# Tuning a minibinder against a Flavobacterium DUF6705 protein

The target is a DUF6705 family protein from *Flavobacterium* sp.

Target sequence: MKKINIILVFLLSLSCYSQTISIEQIIDIEDSGGQEIQGAYYKDVNNLLDPFIGTYIFNNGDKYFKIVLEKRIHSSLNGFCYSDTMIAEYQYIVNGIEKTNTLNKLTINYSDARFHTIDGDLLYTGKVNGCYDCDVTEKRLRMGIFDNYSKAGGDIIIRRIIVGGQPAIELNLNWNTRIHREGTPLPLQPELKGGDYIMIKE

Starting binder: VTLRIDGEAVPVDLDELIAEVKEALRAGNPAGVRLKSQPLPAFLIVEEDYVVALVSRGRTPRSHARGTVILPRSEVE

Backbone model:
């Protein structure tokens, strides 16, 4: 009787402890439409982000644009939910003069990947969003950019391509509207210009 | 005002945005704040004299389409 009571109390305490452990809801990032669920983990279940990982270079003689894409696992979105995501940092040089270099942020382990210059996990499939020649199964990666110099936000869409038999990306950069209220510093312009960049994988 | 975000026009009521930024700063929650009625800032960057509100097309913390509204601290504190 005494040994049975000890075991029963132990089993009840294990049950109580188990009830306080949160079980994280896993959602495939490919299927994640609508509002985010608090405490959920938006996981790259099929590693659809992985083909985009790498270093890519645009060089037209006078302009040099290097972007480094890396994957981050289980990034916190301010403690609300979690996501696998791509991040990127870049270097931009014009006529041998470095205009921007954020590459040192690659060594920083931010708990929220949105503190990286570039981050995102949105995948487009097929001929959506202006890709008239995309295959119906083709994936493109959409990311956000924040330029700390100009305080401008923008959008990046990456399409994987082949150029002269080499892996490459087509990178579209679009700077979004910036509203500058009276009483804030004079607006600066992003040094990296919007448009399309064909970038060869290093 | 109207922001262009990912090629789409996003109307923003500045008075409503300012009120929401005030509340987010007072609550100490500069990111992940959602209101049900409009595309609201999901991320705030606080500088010495001003705040940058990153306004997205979506209503979620994971939205990556961003425009910015730069507000003096005096307007939001």

Every structure and binding outcome here is a computed prediction rather than a measurement.

## 1. L3→E and I70→T

The binder's L3, on strand 1, rests against target T177 and I179. Its I70, on strand 5, contacts target K151, R178, H180 and T184 and pairs backbones with I179 and R181. Against the starting design, predicted binding is far worse. No reliable pose emerges, perhaps because both substitutions remove nonpolar packing.

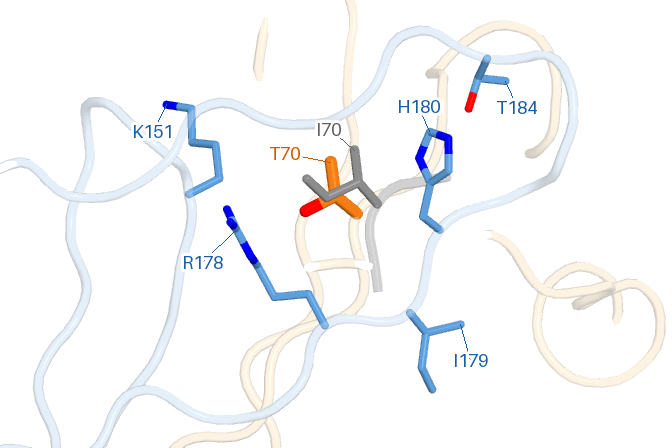
I70→T, with the old side chain gray, the new one orange, and target K151, R178, H180 and T184 blue. In every panel, a dashed line is a polar contact in that particular model; the text goes by what most predictions agree on, which may be fewer bonds.

## 2. R4→Y and T60→H

On strand 1, R4 holds target T177 through its backbone, while loop residue T60 hydrogen-bonds to target E36. Modelled engagement is essentially unchanged, so the incumbent stays. Y4 keeps the backbone bonds, which plausibly need no particular side chain, and H60 trades E36 for target L122.

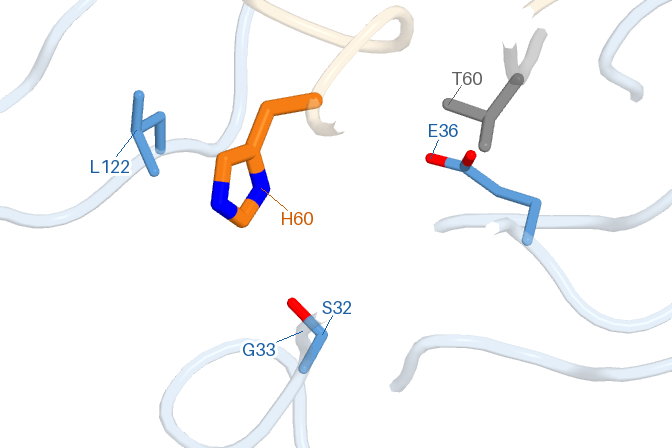
T60→H near target E36 and L122, with the old binder overlaid on the new pose.

## 3. G67→I and I70→N

Both sit on strand 5, where G67 grazes target N176 and T177 and I70 nestles against target K151 and H180. Given these substitutions, expected binding is greatly diminished. The mutant cannot be placed confidently. Polar asparagine may pack poorly, or isoleucine may crowd the glycine's spot.

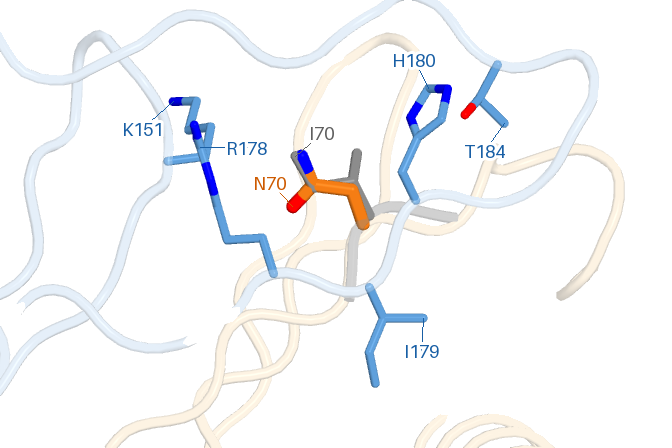
I70→N beside target K151, R178, H180 and T184.

## 4. I5→V, A31→W and R34→Y

I5 on strand 1 touches target N176, while loop residues A31 and R34 meet target N78 and F80, respectively. With these substitutions introduced, predicted affinity falls. V5 and Y34 keep their partners, but W31 lies against target F115 and loses the backbone hydrogen bond to N78, one possible cause.

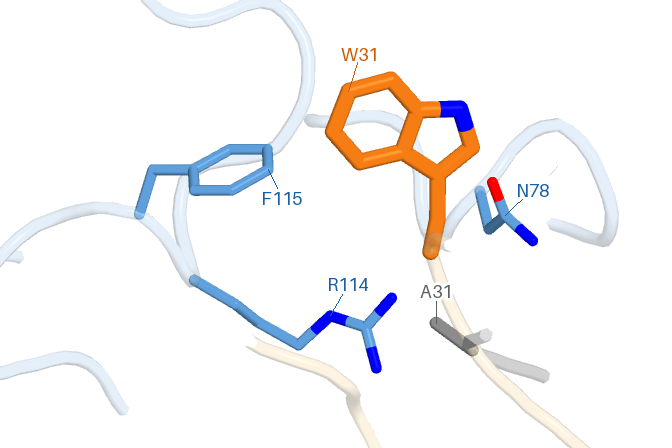
A31→W with target N78, R114 and F115.

## 5. R62→Q, A65→Q and E75→M

In the binder's loops, R62 forms salt bridges with target E36 and D121, A65 skims target D155, and E75 pairs with target R181. This mutant is predicted to bind far worse than the incumbent. It finds no dependable pose, which could reflect lost charge pairs or crowding at position 65.

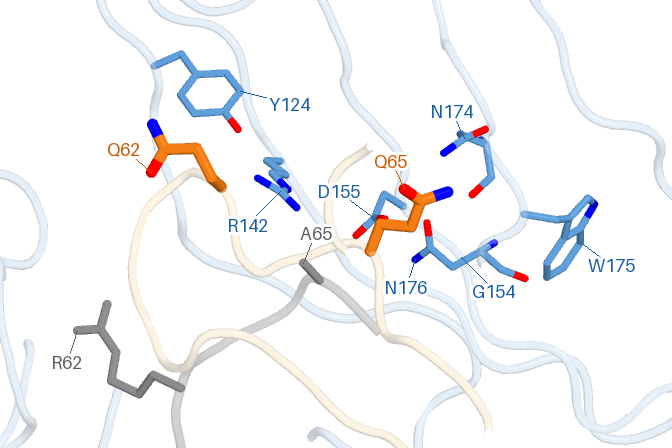
R62→Q and A65→Q, overlaid on the earlier pose, near target R142, D155 and N176.

## 6. D6→E and F43→V

Loop residue D6 forms a salt bridge with target R142, and F43 on strand 3 leans on target R114 and F115. Computed engagement stays about level, and the incumbent remains. E6 keeps the bridge and V43 keeps both partners, suggesting that position 43 needs no aromatic ring.

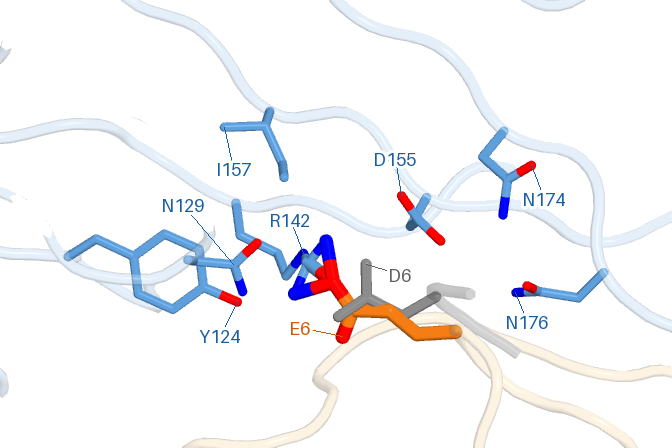
D6→E beside target R142, D155 and N176.

## 7. R4→H, V52→W and T60→R

R4 bonds to target T177, T60 to target E36, and V52 on strand 4 fits against target F146 and K151. Given this trio, expected binding is sharply diminished. No convincing complex forms. Tryptophan may be too large for valine's space, though its effect is not isolated.

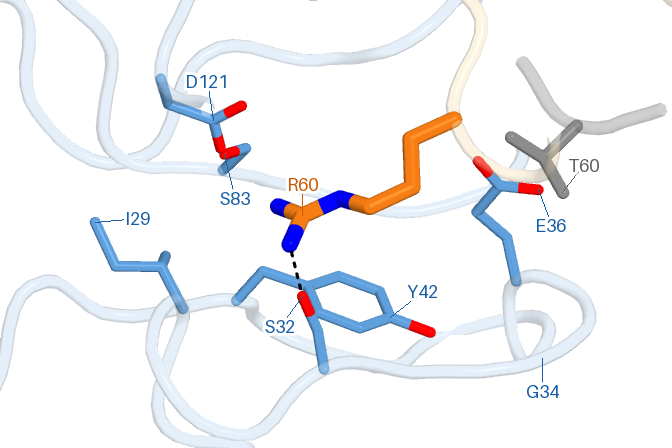
T60→R among target S32, E36, Y42 and D121.

## 8. F43→I, R59→P and A65→G

F43 contacts target R114 and F115. In the loop, R59 only brushes target Q35, and A65 skims target R142, D155 and N176. With these substitutions, predicted affinity rises, and the mutant becomes the incumbent.

I43 keeps both partners, P59 meets target L122, and the G65 backbone hydrogen-bonds to D155. Binder P30 and A31 also gain contact with F115. Rigid proline and flexible glycine may help the loop settle, but no single substitution can claim the gain.

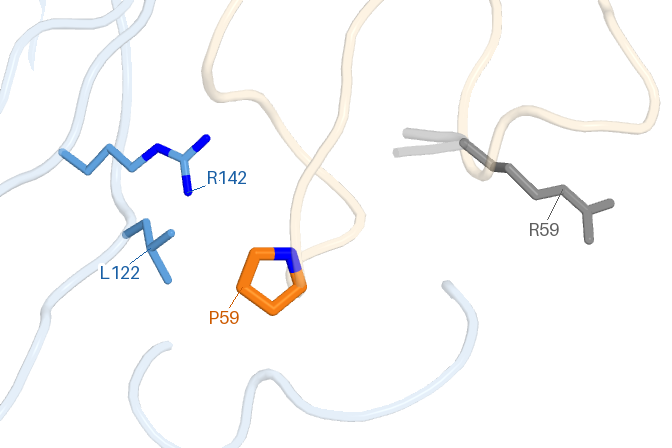
R59→P near target L122 and R142, with the old binder overlaid on the new pose.

## 9. P41→I and Y50→D

Loop residue P41 makes a backbone hydrogen bond to target R114, and Y50 on strand 4 covers target K151 and P185. Relative to the incumbent, modelled binding is far worse. I41 contacts target N78 instead, while D50 hardly reaches target T184. Aspartate is probably too short and polar for this patch, despite the nearby lysine.

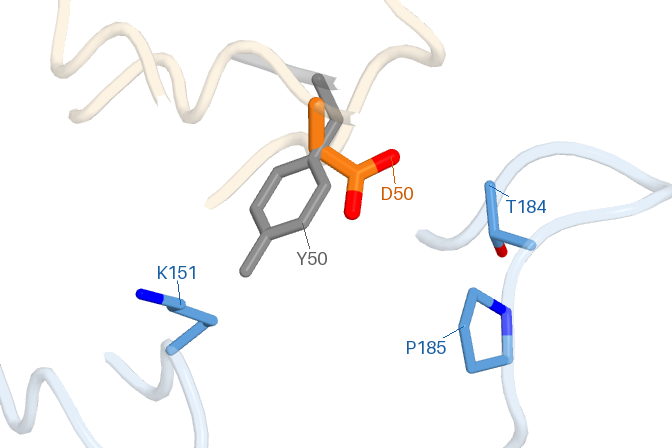
Y50→D with target K151, T184 and P185.

## 10. P30→L, V52→T and T60→R

Loop residue P30 touches target F115, V52 meets target F146 and K151, and T60 now only grazes target S32, D121 and L122. Predicted engagement is little changed, so the incumbent stays. L30 keeps F115, T52 keeps F146 but loses K151, and R60 makes only glancing contact. Threonine's valine-like shape may explain why it is tolerated.

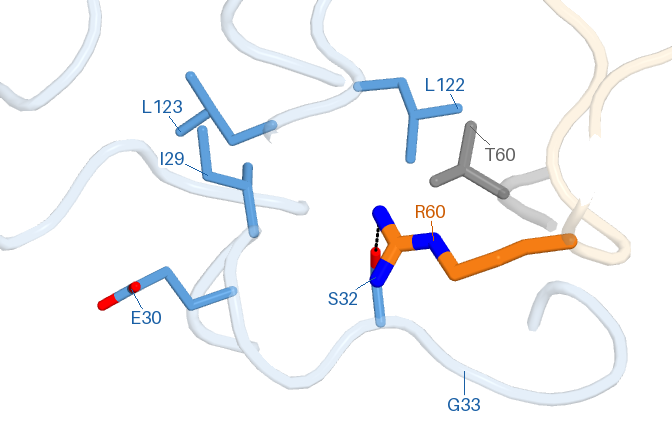
T60→R near target I29, S32 and G33, with the old binder overlaid on the new pose.

## 11. R34→W and R66→T

R34 rests on target F80. Loop residue R66 forms a salt bridge with target D119 and lies along target G144, I145 and G153. Given these substitutions, expected binding is diminished. W34 leaves F80, and T66 retains only a backbone bond to target N176. Threonine likely lacks the reach and charge this site favors.

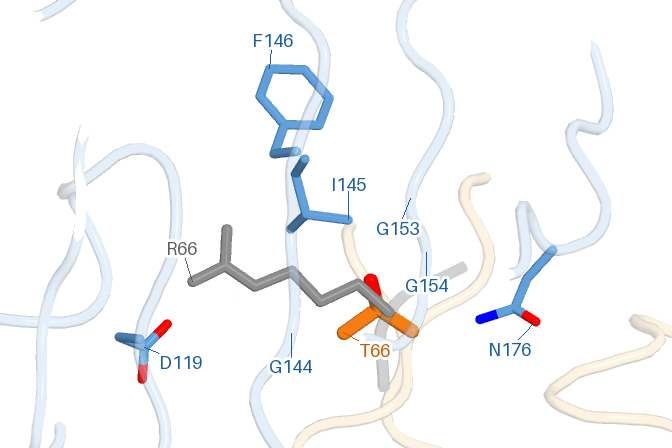
R66→T among target D119, G144, I145, G153 and N176.

## 12. L40→A and E75→Y

Loop residue L40 lies against target E36, and E75 pairs with target R181. With both replaced, computed affinity falls. A40 offers a backbone bond to E36, and Y75 touches R181 without a salt bridge. Reduced packing, the missing charge, or both could be responsible.

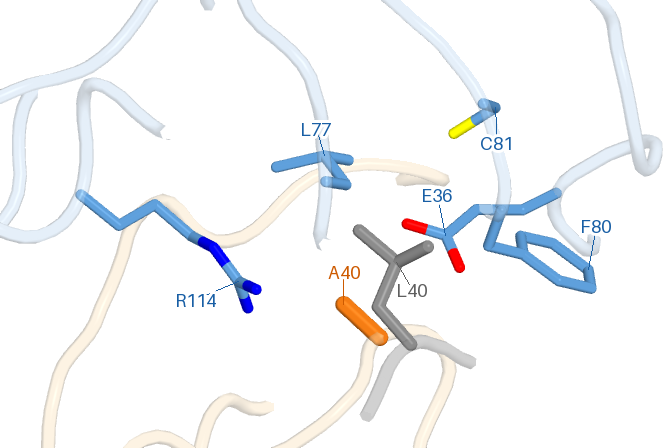
L40→A near target E36, L77 and F80.

## 13. Y50→L and T60→R

Y50 covers target K151 and P185, while T60 only skims target S32, D121 and L122. The mutant is predicted to bind better than the incumbent and replaces it. L50 contacts target T184 and P185, and R60 lies against target E36. Leucine may suit this patch, and arginine the acidic surroundings, although T60→R accompanied no gain in earlier combinations.

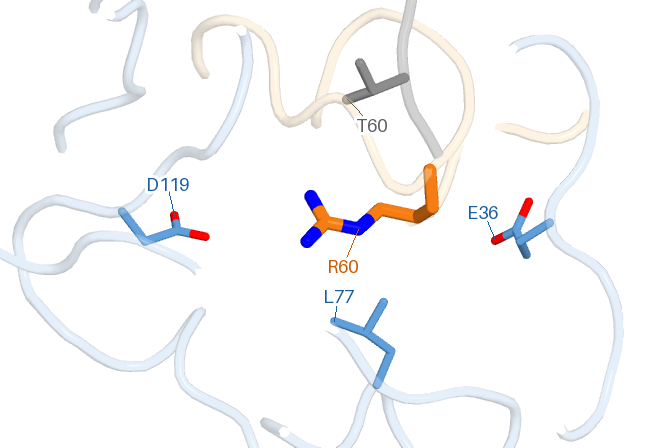
T60→R near target E36, L77 and D119, with the old binder overlaid on the new pose.

## 14. L50→M and P61→A

L50 touches target T184 and P185, and loop residue P61 sits against target S32 and Y42. Modelled engagement strengthens, and both substitutions carry forward.

M50 reaches target K151 and P185, while A61 merely brushes target G34. Binder R60 now contacts S32 and Y42 and forms a salt bridge with target D121. Removing proline may let the loop rearrange, and flexible methionine may span its patch better.

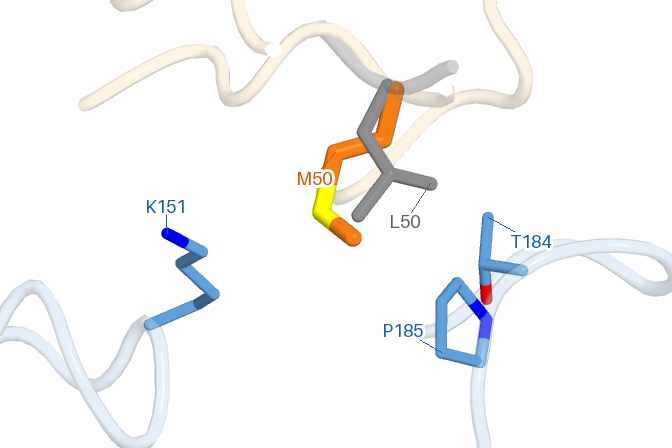
L50→M with target K151, T184 and P185.

## 15. R4→K, R60→V and P72→S

R4 bonds to target T177. R60 pairs with target D121 and hydrogen-bonds to target S32 and S83, while P72 on strand 5 meets target R181 and T184. Given these substitutions, expected binding drops steeply. K4 and S72 make no lasting contact, and V60 offers only a backbone bond to target E36. Losing R60's polar network probably contributes.

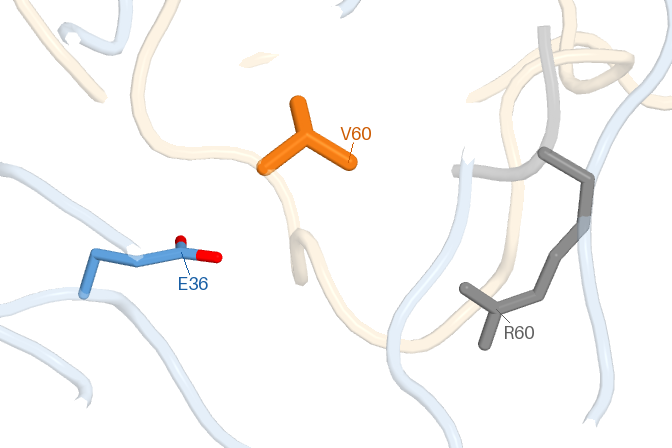
R60→V near target E36, with the old binder overlaid on the new pose.

## 16. D6→L, I43→F and E47→Y

Loop residues D6 and E47 form salt bridges with target R142 and K151, respectively, and I43 touches target R114 and F115. With all three replaced, predicted affinity falls sharply. The new side chains still touch those partners, but both salt bridges vanish, suggesting that packing cannot replace charge pairing here.

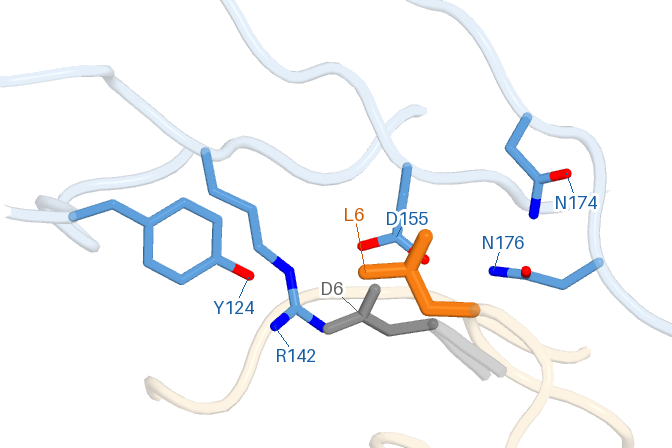
D6→L beside target R142, D155 and N176.

## What this target wants

The best design is mutant 14, predicted to bind far better than the start. It carries F43→I, Y50→M, R59→P, T60→R, P61→A and A65→G.

Final binder: VTLRIDGEAVPVDLDELIAEVKEALRAGNPAGVRLKSQPLPAILIVEEDMVVALVSRGPRARSHGRGTVILPRSEVE

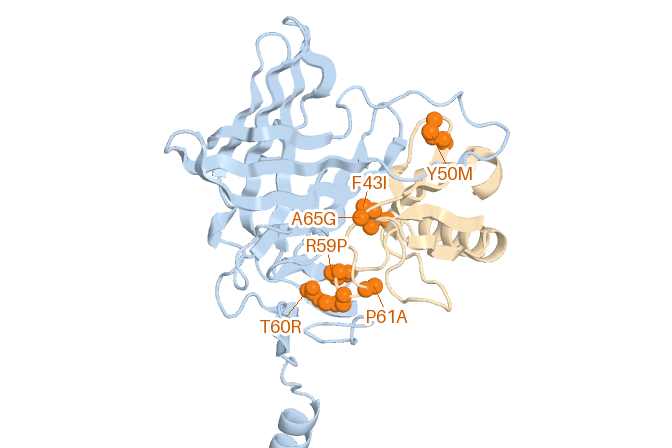
The final complex, with the target pale blue, the binder pale orange, and side chains that differ from the start as orange spheres.

Every mutant combines substitutions, so preferences at single positions are inferences. The predictions favor a binder strand that pairs with target T177, I179 and R181 through the backbones of T68 and I70, with a hydrophobic side chain at 70. Nearby, they favor methionine at binder position 50 against target K151 and P185, a compact residue at 52 against target F146, and a nonpolar one at 43 against target R114 and F115.

They also favor complementary charges. Binder D6, E47 and E75 face target R142, K151 and R181, while binder R60 and R66 face target D121 and D119. R60 appears to depend on its surroundings, making its fullest contacts in a loop containing P59, A61 and G65.

The predictions disfavor small polar residues at binder position 70, aspartate at 50, great bulk at 52, and trading those salt bridges for uncharged side chains.